A tryptophan on one of the target's strands was the landmark of this site, with flexible-looking loops to one side and, to the other, a helical surface mixing greasy side chains with positive charges. The target was a DUF3786 domain-containing protein from Nitrososphaerota, and the binder an 89-residue minibinder.

Target sequence: MSTGRRNKPASSDAELHTWVHETFNRLTRLKYEEIAKKCDVVYLKPRDKDQRGRFIINLLNRTLTVELSNGEVLDLISGKNVGVKLSYVVLEYLVNGDGSKVSGAWSPLIKGMTSQELVNYFKKMVLRPFLQTFGYERERFEAAASSLGGRRERLGGVGFSFPFLPRIRVLLQLWTGDVSSYTQPAANVSISSNTLNYLSYPAVVYACETLVAMLRKAMEKPS

Starting binder: MKKEKLDEFIEEAKEEIEDHLEEYEEKFKDLSLKIEPDEDDFLEFSVQFENEDGEKKLEVGMIFEFEDDQNLPQQVYNFIEAVDEAFER

Predicted structure:
């Protein structure tokens, strides 16, 4: 067995870079064609026998590459590195994925986390930004969600599920607030029931943070 | 002062929601309602259930920031509507 799965957010950017490096090293020891089947991604064989090729991965409305020569996770269109948090999420997805599929069952994320440090991180970096941005902006949430490939879900409130990775969906629900009636906005974040077969809780939280950041950016268009 | 008001709301909300959930107890097993405050101003409502055979498992959740003058009855109503929507599917 590998070491136990992480249950707390990284304490620093340096630690998160270490997690990326370790996860990439584990990835290079696996059979890439098996990963492609399990994770529903494309493996492109190298042109040069000295190289390892790359994965092509859909993430929401984006396409990413994983360069197996060095572990960089890049946006296909811009060529830019996606950042250390999303790199960690994508690499962990590939390393741990077991081929399990979305079944339509959902689990609220905050109930599943056992680390108070991670719960506090989630509230600060996911829930509050989501509520602050969209809490009184139902129609803009709907438009941003649709632009990222969100699918409307009838599970209470204004709900959308998102194809975050090919085998993982994230559900965001919003109940908008109302200033005149003193009603605070409310939310829920759930993950498809198979998600923890691919991602540890910190990686799930980083995925949700990324999703909210992308929704906020989509709401700002056209600026 | 804030804690006493919060404890009163939690008790009242729990009674109202549990009364509503009684109509589902004949269809589903292991119904469990939780209303959980935390130290950071959030209040989480959640319920989980599964059918008799364990074939379908559904969890309904909702979380919001608690403030003294908030329209708390509206939050109870919103959660009840979410439960009804989820159970009816």
């Amino acid at each position: 067995m590998s070491t136990g799965r992480r249950n707390k957010p990284a304490s620093s950017d340096a630690e998160l870079h270490t997690w990326v490096h370790e996860t990439f090293n584990r990835l290079t020891r696996l059979k890439y064609e098996e990963i492609a089947k399990k994770c529903d991604v494309v493996y492109l064989k190298p042109r040069d026998k000295d190289q390892r090729g790359r994965f092509i991965i859909n993430l929401l409305n984006r396409t990413l590459t994983v360069e197996l020569s060095n572990g960089e996770v890049l946006d296909l269109i811009s060529g830019k590195n996606v950042g250390v948090k999303l790199s960690y999420v994508v690499l962990e997805y590939l390393v741990n994925g077991d081929g399990s599929k979305v079944s339509g069952a959902w689990s609220p994320l905050i109930k599943g986390m056992t680390s108070q440090e991670l719960v506090n991180y989630f509230k600060k970096m996911v829930l509050r930004p989501f509520l602050q941005t969209f809490g009184y902006e139902r129609e803009r949430f709907e438009a941003a969600a649709s632009s990222l490939g969100g699918r409307r879900e009838r599970l209470g409130g204004v709900g959308f599920s998102f194809p975050f990775l090919p085998r993982i969906r994230v559900l965001l629900q919003l109940w908008t607030g109302d200033v005149s009636s003193y009603t605070q906005p409310a939310a829920n974040v759930s993950i498809s029931s198979n998600t923890l077969n691919y991602l540890s809780y910190p990686a799930v939280v980083y995925a949700c943070e990324t999703l909210v950041a992308m929704l906020r950016k989509a709401m700002e268009k056209p600026s | 002062m804030k804690k006493e008001k919060l404890d009163e709301f939690i008790e009242e909300a729990k009674e109202e929601i549990e009364d509503h959930l009684e109509e589902y107890e004949e269809k589903f097993k292991d119904l469990s309602l939780k209303i959980e405050p935390d130290e950071d101003d959030f209040l989480e409502f959640s319920v989980q259930f599964e059918n008799e055979d364990g074939e379908k498992k559904l969890e309904v959740g909702m979380i919001f920031e608690f403030e003294d003058d908030q329209n708390l009855p509206q939050q109870v109503y919103n959660f009840i509507e979410a439960v009804d929507e989820a159970f009816e599917r």

The binder's Met62 and Asn78 rested against that tryptophan, Trp175, while its third strand paired with the target's backbone at Ala187. A script chose the edits, each time applying them to the best design so far. All structures and binding effects here were computed, and only experiments could confirm them.

## Step 1: Second strand and second helix

Changing the binder's Glu44 to Val and Glu85 to His left predicted binding about the same. Strand residue 44, previously just grazing the target, now touched its Ile110. Helix residue 85 traded a hydrogen bond to the target's Gly156 backbone for packing against Leu155 and Gly156. Hydrogen bonds lost elsewhere may have offset these gains, and neither edit was kept.

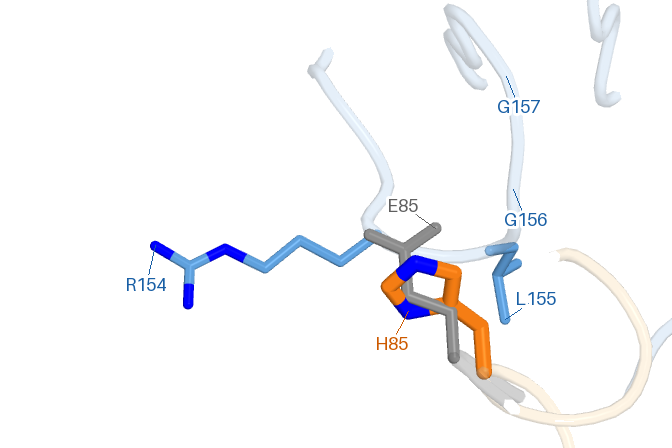
Glu85 to His near target residues Arg154 to Gly157, with the old side chain gray, the new one orange and the target blue. Each close-up shows one of several predicted models, with close polar atoms joined by dashes; the description keeps to bonds found in a majority of the models.

## Step 2: Two loop positions

With Asp40 to Gln and Arg89 to Leu, the modelled chance of binding hardly moved. The longer Gln40 kept the backbone hydrogen bond to the target's Arg128 and also reached Asn120 and Lys123. Leu89 gave up the arginine's hold on the target's Arg154, perhaps cancelling that benefit. The starting design stayed.

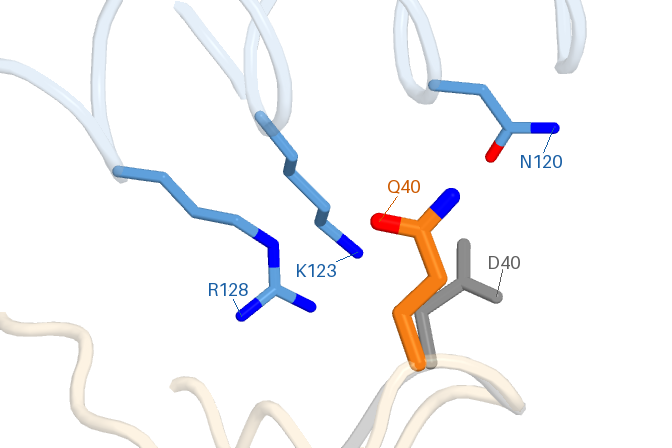
Asp40 to Gln beside the target's Asn120, Lys123 and Arg128.

## Step 3: Beside the tryptophan

Met62 to Phe and Asn71 to Gln made binding far less likely, by the model. Met62, on the third strand, had lain against the target's Trp175 and Ala186, and loop residue Asn71 had hydrogen-bonded to the backbone of Ser181 and Tyr182. No reliable complex emerged. A rigid ring or a longer amide could each have spoiled the fit.

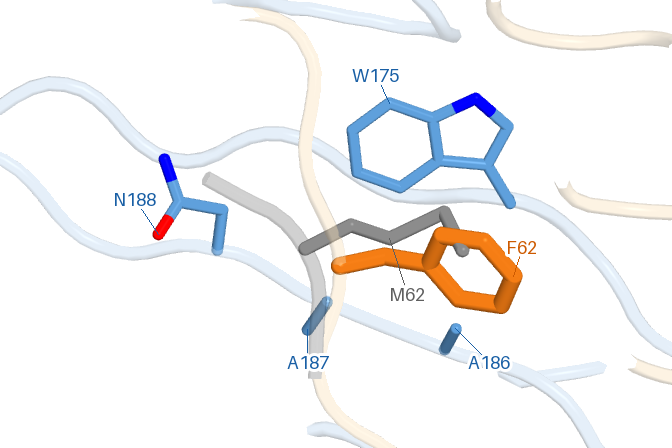
Met62 to Phe among the target's Trp175, Ala186, Ala187 and Asn188.

## Step 4: A pair of leucines

Glu44 to Leu and Gln70 to Leu also left the binder much less likely to bind in the model. Glu44 had made little contact, while Gln70, in a loop, had leaned on the target's polar Gln184. The new complex could not be placed with confidence, so contacts offered no explanation.

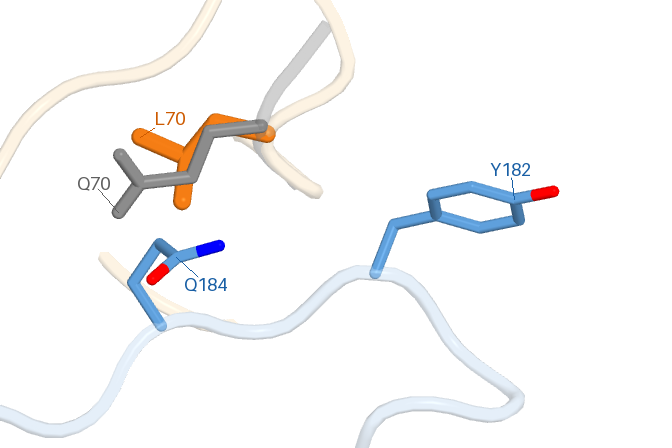
Gln70 to Leu near the target's Tyr182 and Gln184.

## Step 5: First and third strands

After Asp38 to Gln and Phe64 to Trp, the predicted likelihood of binding fell sharply. Asp38 had formed a salt bridge with the target's Lys123, and Phe64 had covered Ala186. Removing the charge or enlarging the ring might have been responsible, but the structure was too uncertain to say.

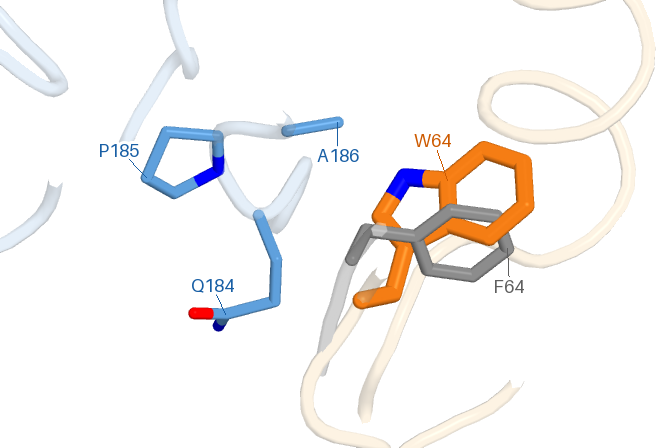
Phe64 to Trp alongside the target's Gln184, Pro185 and Ala186.

## Step 6: A glycine and a glutamate

Gly61 to Tyr and Glu85 to Val made the design more likely to bind, by the model. Lacking a side chain, Gly61 had left space on the third strand, and tyrosine filled it against the target's Pro108, Ile110, Lys111 and Asn188. Val85 exchanged the hydrogen bond to Gly156 for packing on Arg154 and Leu155, while the binder's Glu44 gained a salt bridge to Lys111. Added nonpolar contact plausibly helped, though neither edit could claim sole credit. This became the best design so far.

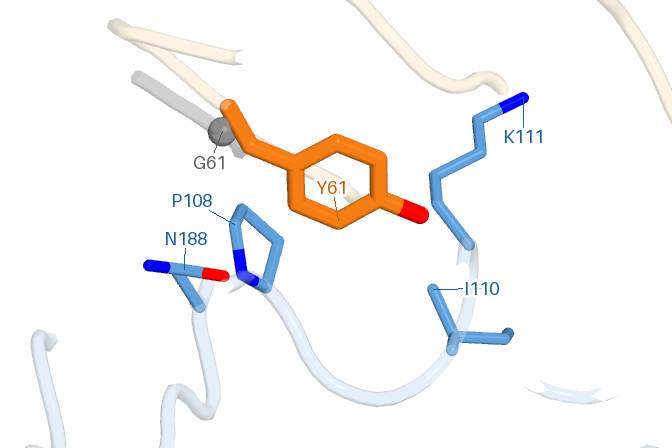
Gly61 to Tyr facing the target's Pro108, Ile110, Lys111 and Asn188.

## Step 7: Rings in the loops

The model rated Asn71 to His with Arg89 to Trp less likely to bind. His71 still touched the target's Tyr182, but lost the asparagine's hydrogen bonds and its contact with Thr183. Position 89 had no lasting contact before or after, which made the change at 71 the likelier cause.

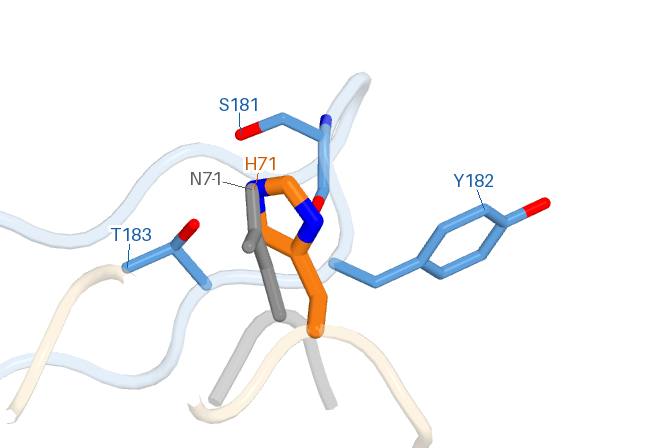
Asn71 to His by the target's Ser181, Tyr182 and Thr183.

## Step 8: Shorter side chains

Ile63 to Val and Glu67 to Thr lowered the computed chance of binding. Val63, on the third strand, still met the target's Leu127 and paired with Ala187, and loop residue Thr67 still touched Gln184. Elsewhere, the binder's Asp40 lost a salt bridge to Lys123 and its Leu58 pulled away. Smaller side chains may have fitted more loosely, but their own contacts did not explain the drop.

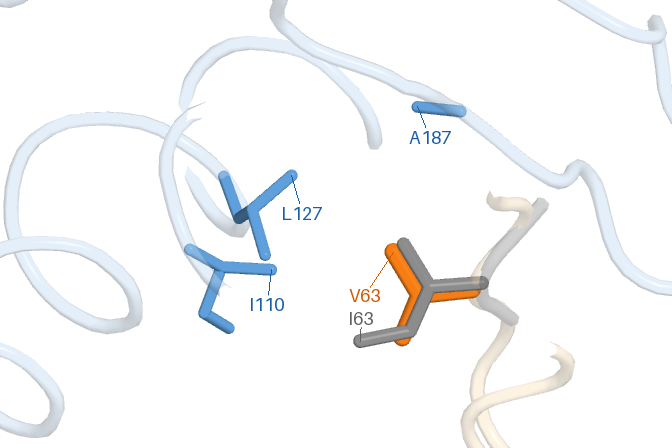
Ile63 to Val near the target's Ile110, Leu127 and Ala187.

## Step 9: One smaller, one larger

Binding was also predicted to be less likely with Leu58 to Ala and Asn78 to Phe. Alanine on the third strand could not reach the target's Pro108 and Lys111 as leucine had. On the helix, Phe78 stayed against Trp175 and added Thr183, which the binder's Asn71 stopped touching. The ring may have crowded that neighbor, or the lost leucine may have mattered more.

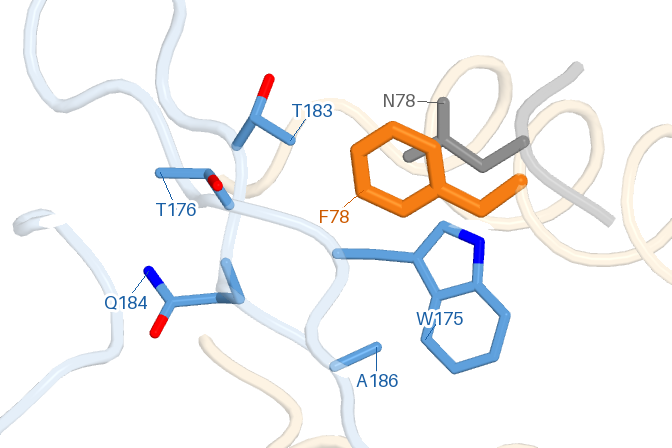
Asn78 to Phe with the target's Trp175, Thr183 and Gln184.

## Step 10: Back to positions 71 and 89

Asn71 to Ile and Arg89 to Lys produced a design far less likely to bind, according to the model. Ile71 only brushed the target's Tyr182, with the hydrogen bonds gone, and Lys89 remained unengaged. Every replacement of Asn71 had now accompanied a decline, suggesting that this target loop suited a short polar amide.

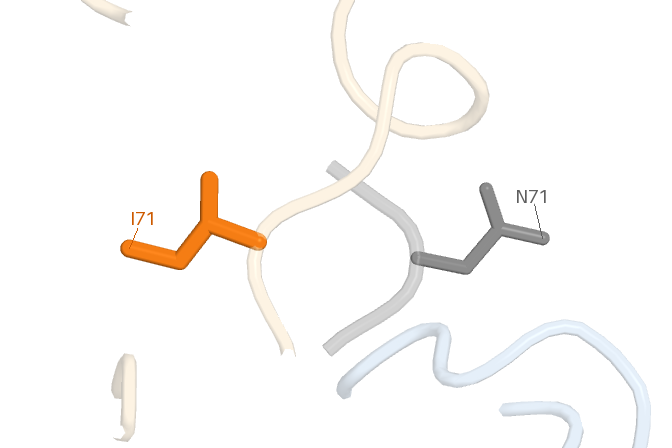
Asn71 to Ile, with the old binder laid onto the new pose and no target residue close enough to draw.

## Step 11: Branched residues on the sheet

Glu44 to Ile and Tyr61 to Val raised the modelled likelihood of binding. Ile44 gave up the salt bridge to the target's Lys111 and settled on Ile110, which the tyrosine had touched. The smaller Val61 retained Pro108 and Asn188. Both new residues branch near the backbone, a shape that favors strands, and they may have shared this patch better than one large ring covered it. Both were carried forward into the best design so far.

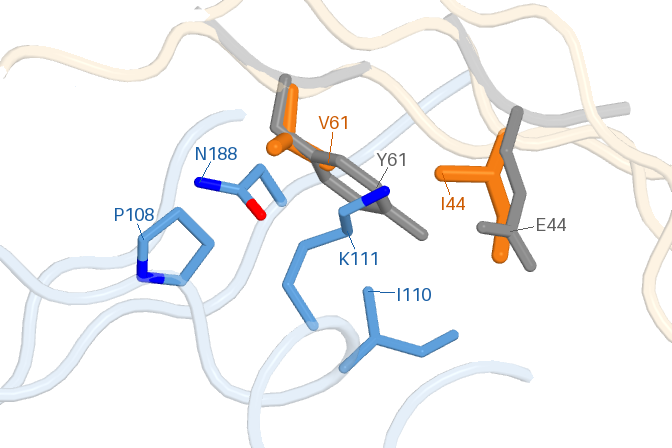
Tyr61 to Val and Glu44 to Ile against the target's Pro108, Ile110, Lys111 and Asn188.

## Step 12: Two acidic strand positions

Asp41 to Glu and Glu59 to Ile made no real difference to predicted binding. Glu41 preserved the salt bridges to the target's Lys123 and Arg128, so either acid appeared able to reach. Ile59 kept Pro108 but let go of Lys111. Neither edit was adopted.

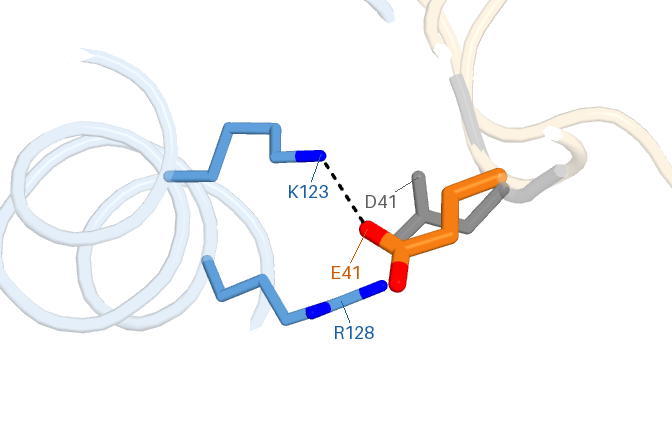
Asp41 to Glu next to the target's Lys123 and Arg128.

## Step 13: A proline and a histidine

With Phe66 to Pro and Gln75 to His, the binder was about as likely to bind as before, by the model. Loop position 66 stayed clear of the target. On the helix, His75 lost the glutamine's hydrogen bond to the target's Gln184 backbone and only skimmed that region. The best design so far stood.

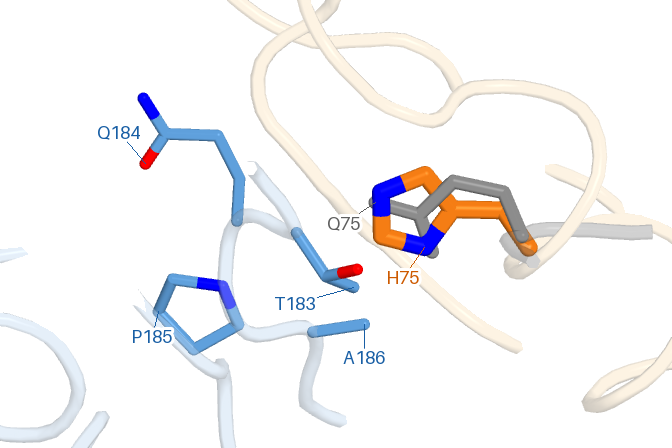
Gln75 to His near target residues Thr183 to Ala186.

## Step 14: The histidine with a glycine

Glu55 to Gly, paired with Gln75 to His, left the computed outlook level. Loop residue 55 made no stable contact in either form. This time His75 rested on the target's Gln184, again without the hydrogen bond, hinting that the bond was dispensable. Nothing was kept.

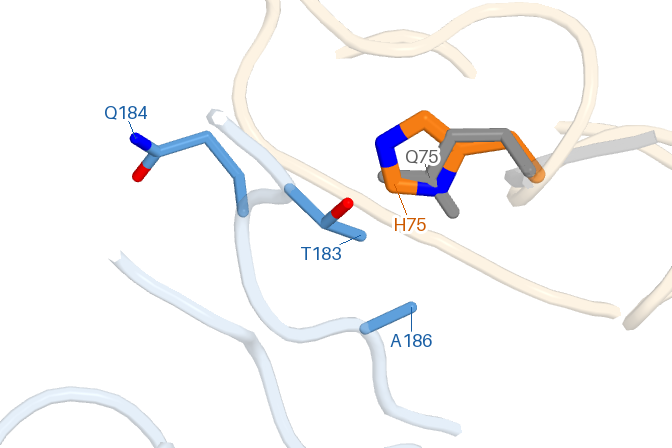
Gln75 to His beside the target's Thr183, Gln184 and Ala186.

## Step 15: The histidine with a tryptophan

Phe42 to Trp and Gln75 to His neither helped nor hurt predicted binding appreciably. On the second strand, Trp42 kept the phenylalanine's contacts with the target's Lys123, Leu127 and Arg128 and extended to Leu131. His75 again lay against Gln184 rather than hydrogen-bonding to it. The binder's Asp38 lost some grip on Lys123, possibly offsetting the wider ring, and the edits were dropped.

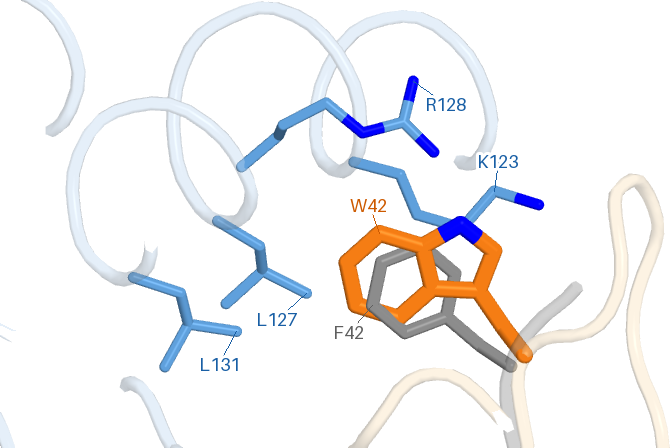
Phe42 to Trp among the target's Lys123, Leu127, Arg128 and Leu131.

## What the target wanted

The best design overall came from step 11, carrying Ile44, Val61 and Val85. Its interface was confidently predicted, and the model found it more likely to bind than the start.

Final binder: MKKEKLDEFIEEAKEEIEDHLEEYEEKFKDLSLKIEPDEDDFLIFSVQFENEDGEKKLEVVMIFEFEDDQNLPQQVYNFIEAVDVAFER

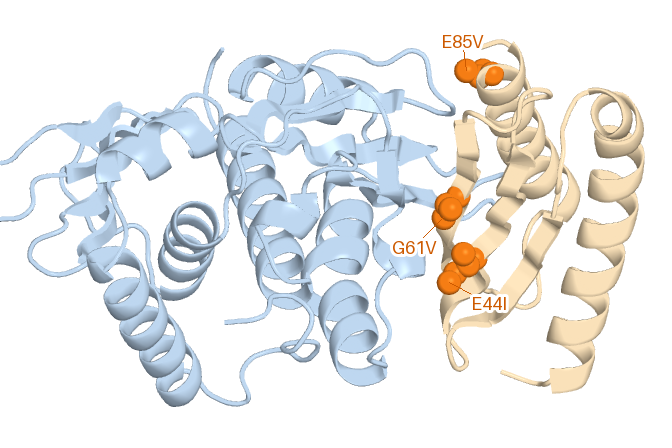
The final complex, with the target pale blue, the binder pale orange and side chains changed from the start shown as orange spheres.

The predictions favored a binder sheet paired with the target's Ala187 through Ile63, with Met62 and Phe64 over the Trp175 and Ala186 surface. They favored compact, branched nonpolar residues at binder positions 44 and 61, facing Ile110 and Pro108, and valine at 85 against Leu155. The target's Lys123 and Arg128 were met by acids at 38, 41 and 65 and an aromatic ring at 42, while Asn71 held the Ser181 to Thr183 loop.

Binder positions 55, 66 and 75 looked tolerant. The clearest thing to avoid was replacing Asn71. Larger rings at 62, 64 or 78, leucines at 44 and 70, a neutral 38, and shorter side chains at 58, 63 or 67 also appeared in designs predicted to bind less well, though each came with a second edit that could share the blame.